Scientist: The target is a bacterial DUF695 domain-containing protein, with this sequence: MLGKLFGKKKGEGLKENEVRVVLPEESYTLIEYKQDDLPCIAAVNSGLLGFEHKDVFRWHLSVIIDFEELIDNGMPSEEERAIVDPFCDQLDQEIKAGGNALFLVRETWNKTRRLVWMVYDPEIAHQHLQYIIEHHRHPRPFDYRMEEDTDWEQPEWYLSAIKT

The starting design is a 64-residue minibinder: MRYLIFYKLNGRPAIFMTLADDIDEAVEKFRKLREEIKEEDPDNEVEFLYILDEDGNELEYEDV

In silico complex, binder last:
Amino acid sequence: MLGKLFGKKKGEGLKENEVRVVLPEESYTLIEYKQDDLPCIAAVNSGLLGFEHKDVFRWHLSVIIDFEELIDNGMPSEEERAIVDPFCDQLDQEIKAGGNALFLVRETWNKTRRLVWMVYDPEIAHQHLQYIIEHHRHPRPFDYRMEEDTDWEQPEWYLSAIKT
Amino acid sequence: MRYLIFYKLNGRPAIFMTLADDIDEAVEKFRKLREEIKEEDPDNEVEFLYILDEDGNELEYEDV
């Protein structure tokens, strides 16, 4: 099944993969802006600004989680954050496990939380997310989207916004 | 129910996973995603490929 998505067939593995990349320390810069006339608050990993091996992490993964309990302007209540934030923290650790991903941004906008990573092996991330869904290990509904982005075109918007 | 929608964005492979009540809802969510992608850049090309249900069965759907 998953080999169809990524052009690999079952039984094909990563060939002679001895790639060893020192991952940057995470640091966070907060940006606030408006999107469709609603506030957007994003925490961007500024540790990626100097990262030299972006071509290793070629897959853009975004997870969009639906909030249930809201206050004004599509923002979550404190009680809703108390439910969703721990799930986001755990998911982040799990997606990054084994050095498979670099955290890019956590974004809150219009009734949703969006988490974005740049991923090395999309099959590993995909299988983990499917496990979460199959075992109902999520407090809220979510969608995800994974796209090949070798040139880091999608992260560039965030990284440019925090530069300098 | 979980749906996987496989597509290409500017010739590059991509996947959209959504939780929906039925295939009609899943496809409508994908159409909204495609609209958002085109709004970001009208030159973006999105090509639908196929849909899998949660059991891995490929579903037929006209005019995605």

How does it sit on the target?

Colleague: It has no placement we can trust. All structures and binding effects here are computed from modelled interfaces, not measured.

Scientist: Take the binder's methionine 17 to arginine, in its second strand, with lysine 29 to phenylalanine, in its first helix.

Colleague: That candidate underperforms in silico. One site gains a charge and the other loses one, but with no reliable pose before or after, contacts cannot explain it.

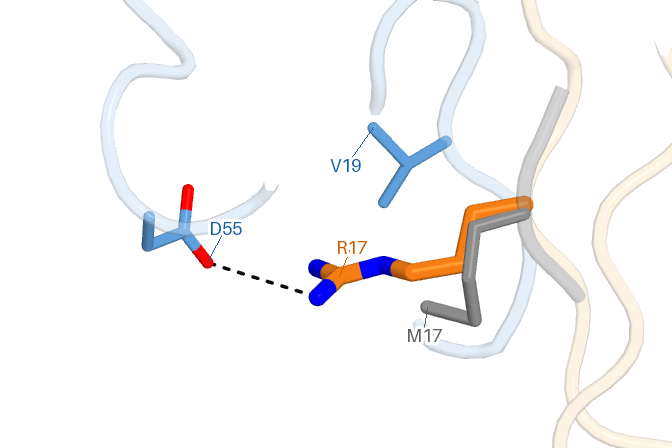
Methionine 17 to arginine near target Val19 and Asp55, with the old binder laid onto the new pose, the old side chain gray, the new orange and target residues blue. Dashes in these pictures mark polar contacts in a single prediction; the text goes by what most predictions agree on, which may be fewer bonds.

Scientist: What about tyrosine 7 to tryptophan, in the first strand, with leucine 19 to lysine, in the second?

Colleague: Predicted affinity falls. The pair adds ring bulk and a charge, and the docking remains uncertain.

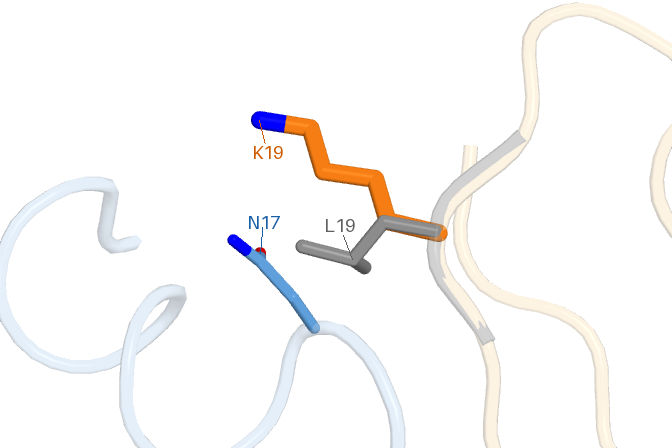
Leucine 19 to lysine near target Asn17, with the old binder laid onto the new pose.

Scientist: And tyrosine 50 to lysine, in the third strand?

Colleague: Predicted binding is about the same. Trading the ring for a flexible, charged chain settles no pose, so the start remains the running best.

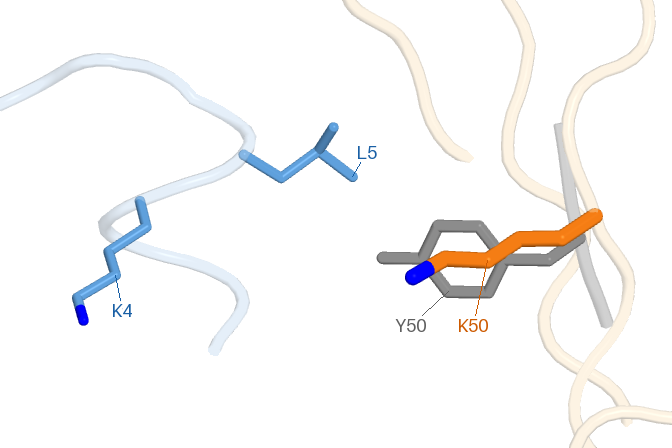
Tyrosine 50 to lysine, with target Lys4 and Leu5.

Scientist: Isoleucine 23 to leucine and arginine 31 to lysine, both in the first helix?

Colleague: The calculation is essentially indifferent, and neither is kept. Both swaps are conservative, and neither new side chain touches the target consistently.

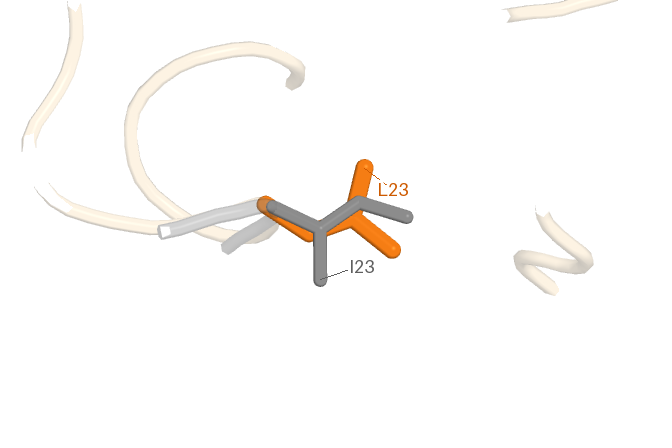
Isoleucine 23 to leucine, with no target residue close enough to draw.

Scientist: Suppose alanine 14 to glycine accompanies leucine 19 to lysine, both in the second strand.

Colleague: That is expected to be a weaker binder. Both pairs containing Lys19 have fared poorly, but it is never alone and the placement is unresolved, so I cannot single it out.

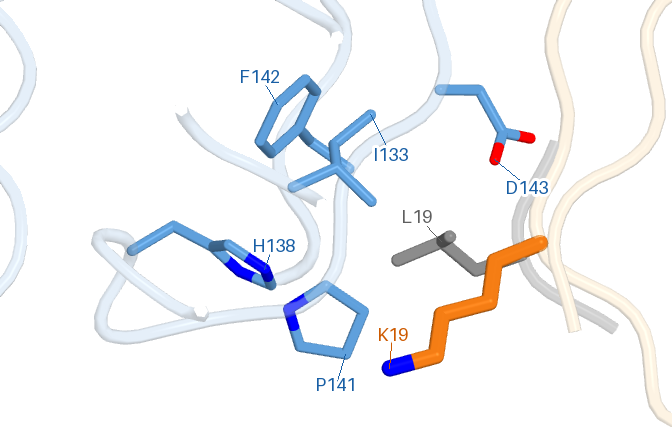
Leucine 19 to lysine, with target Ile133, His138, Pro141, Phe142 and Asp143.

Scientist: What does leucine 4 to isoleucine do in the first strand?

Colleague: It is disfavored by the calculation. Only the side chain's branch point moves, and there is no dependable interface to show why that matters.

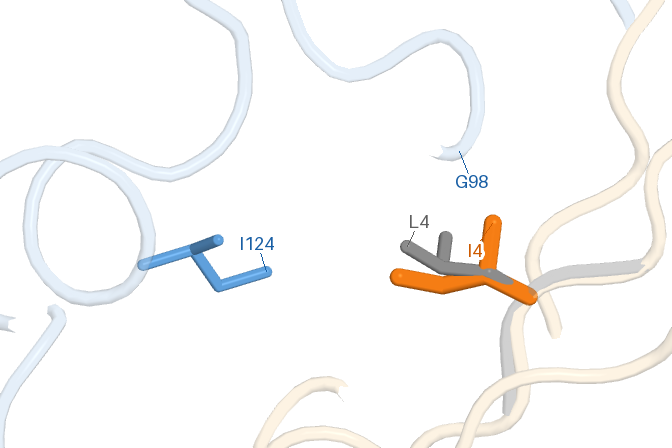
Leucine 4 to isoleucine near target Gly98 and Ile124, with the old binder laid onto the new pose.

Scientist: Back in the third strand, tyrosine 50 to tryptophan?

Colleague: Predicted binding is weaker. The larger ring may be harder to accommodate, though the binder's position is too uncertain to tell.

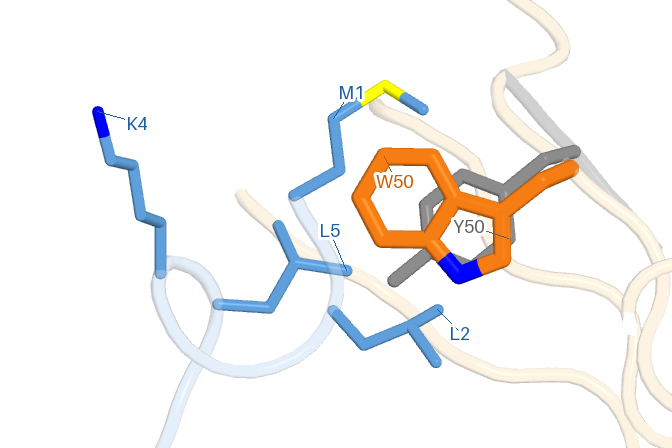
Tyrosine 50 to tryptophan, with target Met1, Leu2, Lys4 and Leu5.

Scientist: And tyrosine 50 to phenylalanine?

Colleague: Predicted affinity holds roughly level, and the binder still finds no clear seat. The hydroxyl seems to matter little, and Tyr50 stays.

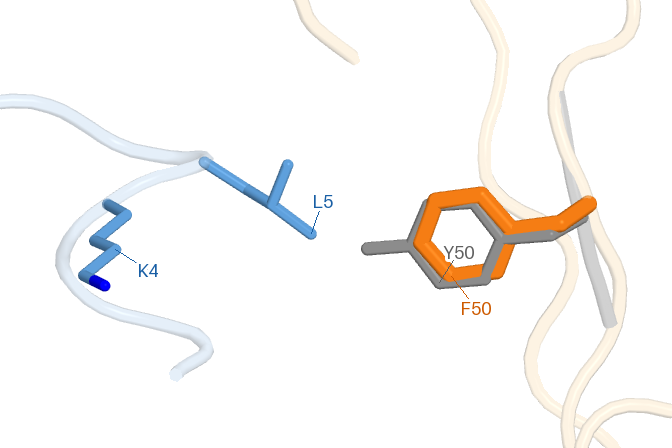
Tyrosine 50 to phenylalanine, with target Lys4 and Leu5.

Scientist: How about isoleucine 15 to threonine, in the second strand, with tyrosine 50 to tryptophan?

Colleague: It underperforms in silico, again without a credible pose. Trp50 is already disfavored alone, so this says little about the smaller, more polar Thr15.

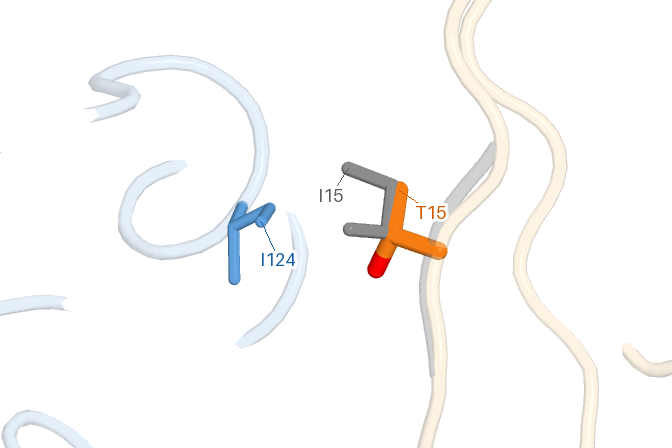
Isoleucine 15 to threonine near target Ile124, with the old binder laid onto the new pose.

Scientist: Isoleucine 15 to leucine, with glutamate 39 to lysine in the first helix?

Colleague: Predicted affinity rises sharply, and this becomes the running best. A defined pose appears: the binder's Leu15 packs against target Phe6 and His126, and its backbone hydrogen-bonds to that of target Met146, as in paired strands. Lys39 has no persistent contact here. Leucine's shape may suit that patch, but the charge reversal could also contribute, and both are carried forward.

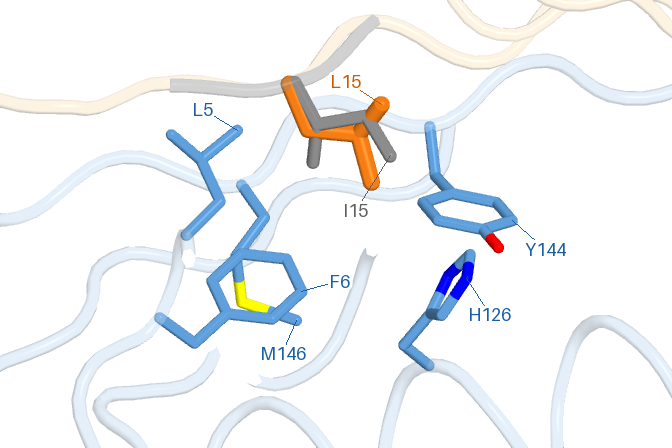
Isoleucine 15 to leucine, with target Leu5, Phe6, His126, Tyr144 and Met146.

Scientist: From there, leucine 9 to phenylalanine in the first strand and phenylalanine 16 to alanine in the second?

Colleague: The calculation strongly disfavors them. Phe9 rests against target Glu147 and Gln154, where leucine only grazed Glu147. But Phe16 lay against target Asp143, and alanine merely brushes Tyr144 and Arg145. The binder's Leu19 also leaves target Ile133, although its Arg2 gains a salt bridge to Glu134. Losing the ring at 16 is a plausible cause, though not isolated.

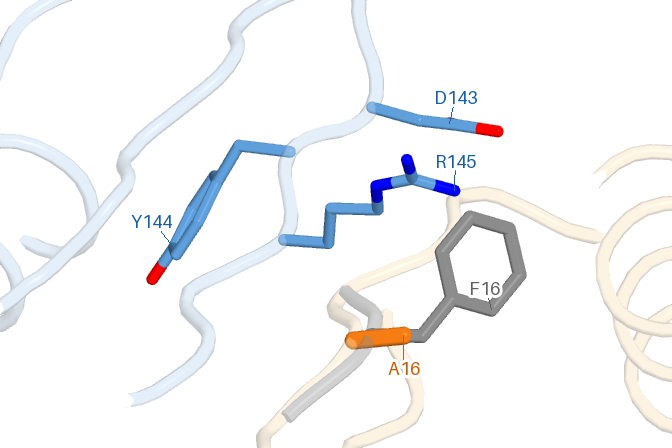
Phenylalanine 16 to alanine, with target Asp143, Tyr144 and Arg145.

Scientist: What about methionine 17 to leucine alone?

Colleague: Predicted binding is far weaker. Met17 nestles against target Ile133, Phe142, Asp143 and Tyr144, and forms a backbone hydrogen bond with Tyr144. With leucine the pose becomes unreliable. Hydrophobicity alone seems insufficient, and methionine's long, unbranched shape may be what fits.

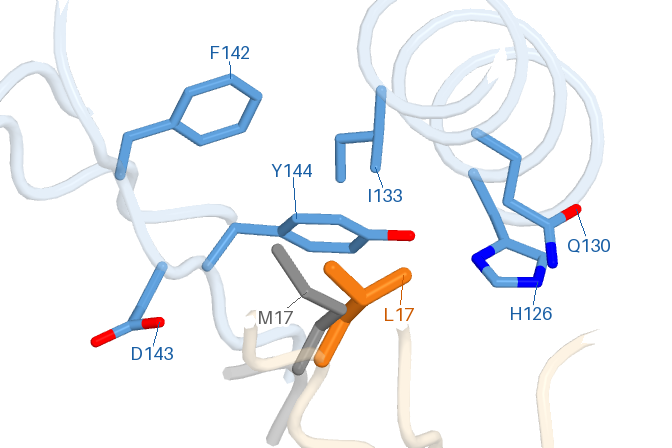
Methionine 17 to leucine, with target His126, Gln130, Ile133, Phe142, Asp143 and Tyr144.

Scientist: And methionine 17 to serine?

Colleague: Predicted affinity falls steeply. Serine keeps the backbone bond and packing with target Tyr144 but loses methionine's other contacts, and the binder's Leu19 comes away from Ile133. Strand pairing apparently needs a side chain that fills the space beside it.

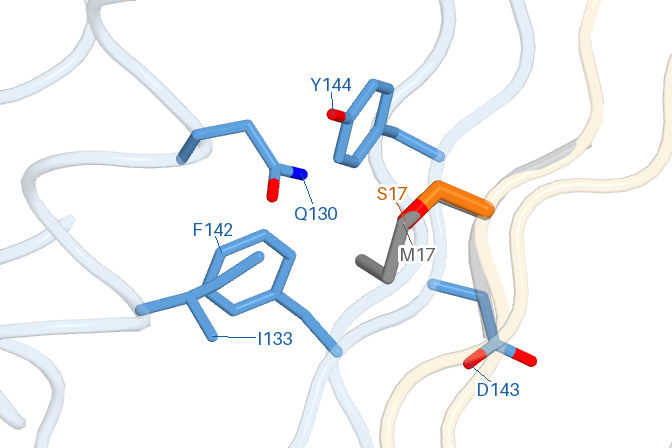
Methionine 17 to serine, with target Gln130, Ile133, Phe142, Asp143 and Tyr144.

Scientist: Phenylalanine 6 to asparagine, in the binder's first strand?

Colleague: That is expected to be a weaker binder. The ring leans on target Leu5, whereas asparagine only skims the target's Leu5 and Phe6. The binder's Arg2 gains target Glu134 and Leu15 gains Tyr144, while Met17 loses Asp143. A small polar group probably covers this greasy loop poorly.

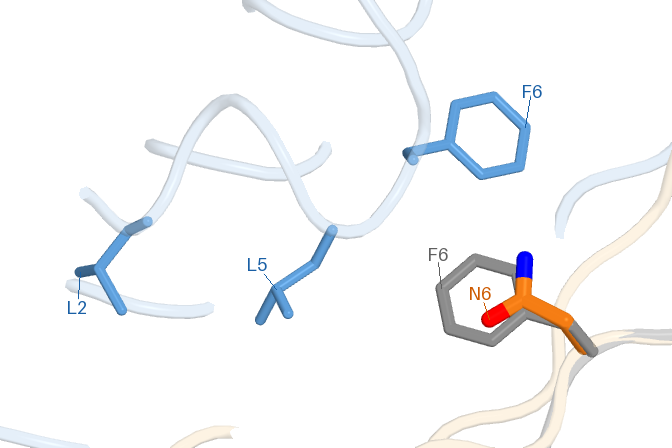
Phenylalanine 6 to asparagine, with target Leu2, Leu5 and Phe6.

Scientist: Glutamate 40 to lysine, in the first helix?

Colleague: It outperforms by a wide margin in silico and becomes the running best. Neither side chain holds a steady target contact at this stage, though the binder's Arg2 gains a salt bridge to target Glu134. The contacts hardly explain so large an effect; removing negative charge may suit a target surface rich in acidic residues.

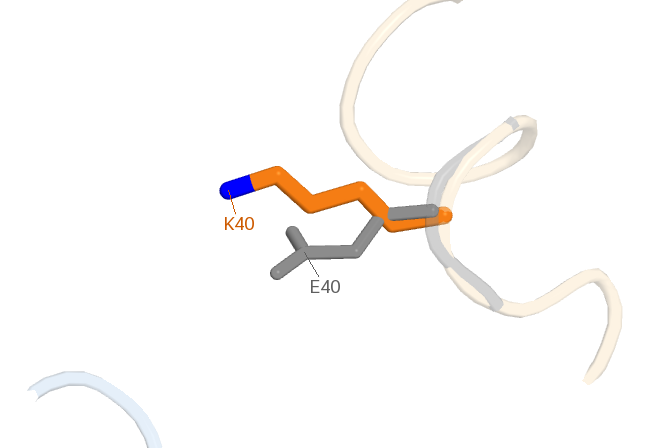
Glutamate 40 to lysine, with no target residue close enough to draw.

Scientist: What of alanine 14 to glycine, with asparagine 44 to phenylalanine in a loop?

Colleague: Predicted binding is stronger, so both join the running best. Phe44 packs against target Gln154, where asparagine had no lasting contact. Ala14 pressed on target Glu147, while glycine only grazes it and Met146. The binder's Leu9, Thr18 and Ile37 now reach target Glu147, Asp143 and Arg145 respectively, while its Leu4 and Leu15 leave His126 and its Pro13 leaves Trp59. This candidate alone cannot divide the credit.

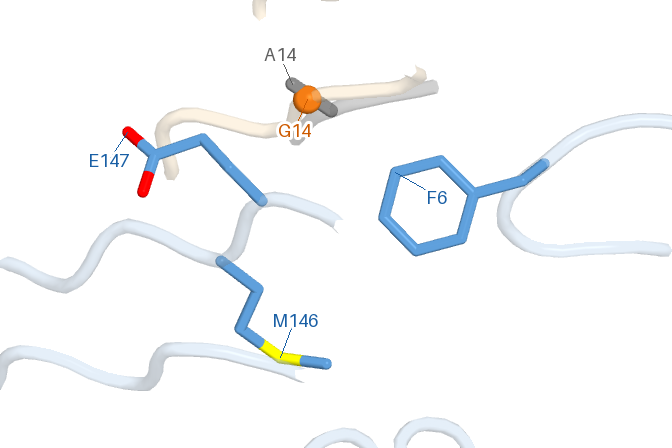
Alanine 14 to glycine, with target Phe6, Met146 and Glu147.

Scientist: Arginine 2 to lysine, in the first strand?

Colleague: Predicted affinity is about unchanged, and Arg2 stays. Lysine preserves the hydrogen bond to target Gln130 and the salt bridge to Glu134, packing against Gln130 instead of Ile133 and Glu134. A long, positive side chain seems to be enough.

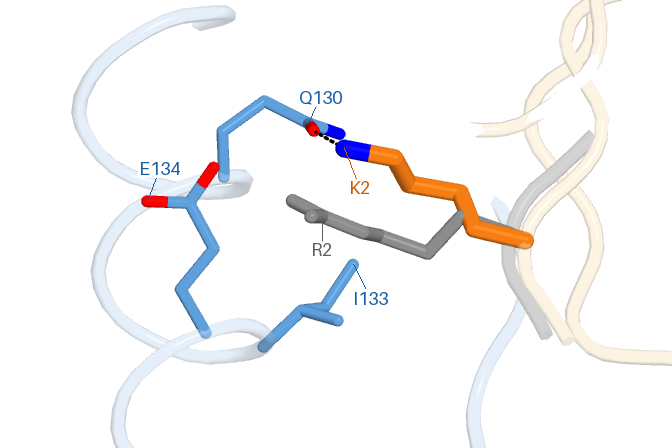
Arginine 2 to lysine, with target Gln130, Ile133 and Glu134.

Scientist: And glycine 14 to alanine, on its own?

Colleague: The calculation disfavors it. The methyl group restores packing on target Glu147, and the binder's Met17 regains Phe142 and Asp143, but its Arg2 loses Ile133 and Phe44 loses Gln154. So glycine itself helps in this background, perhaps by letting the binder settle where Phe44 can reach the target.

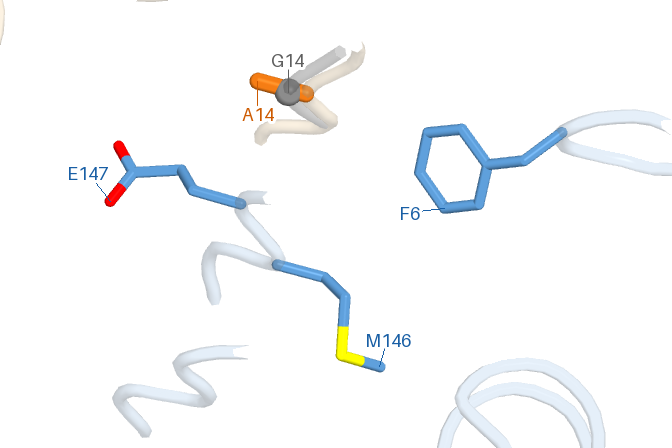
Glycine 14 to alanine, with target Phe6, Met146 and Glu147.

Scientist: Tyrosine 7 to tryptophan, with phenylalanine 44 to arginine?

Colleague: That is expected to be a much weaker binder. Trp7 still lies against target Glu147 but lacks tyrosine's hydrogen bond to it, and Arg44 scarcely reaches Gln154. The pose shifts: the binder's Arg2 leaves target Ile133, and its Lys40, which in the running best packs on Trp157 close to the like-charged Arg114, moves away from both. Either mutation could be responsible.

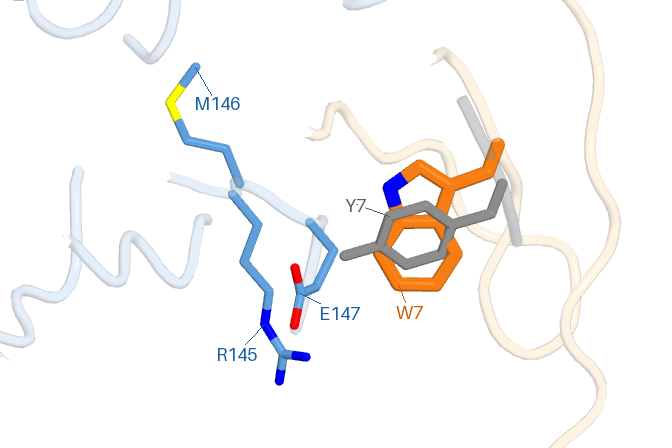
Tyrosine 7 to tryptophan, with target Arg145, Met146 and Glu147.

Scientist: Which design comes out best overall?

Colleague: The one carrying Gly14, Leu15, Lys39, Lys40 and Phe44, with a confident interface and far stronger predicted binding than the start: MRYLIFYKLNGRPGLFMTLADDIDEAVEKFRKLREEIKKKDPDFEVEFLYILDEDGNELEYEDV

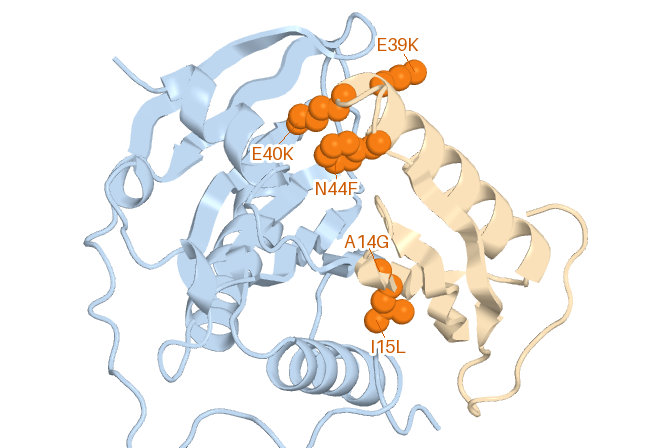
The whole final complex, with the target pale blue, the binder pale orange and side chains that differ from the start as orange spheres.

Scientist: So what does this target want from a binder?

Colleague: The predictions favor a strand paired along the target's Asp143 to Glu148, through the backbones of binder Pro13, Leu15, Met17 and Leu19. They favor leucine at 15 against target Leu5 and Phe6, methionine at 17 against Ile133 and Tyr144, and glycine at 14. An aromatic ring at binder position 6 suits the target's Leu2 and Leu5. Phe16 over target Asp143 and Arg145, Tyr7 bonded to Glu147 and Phe44 against Gln154 also look useful, though they only change in paired mutations.

Around that core, positive side chains meet the target's acids: arginine or lysine at 2 with Glu134 and, in the final model, Arg12 with Glu148, Lys29 with Asp143 and Lys39 with Asp36. Lysine is much preferred to glutamate at 40, where it ends up against target Trp157 and hydrogen-bonded to Tyr158. The predictions argue against leucine or serine at 17, asparagine at 6 and even a methyl group at 14 once the rest of this interface is in place.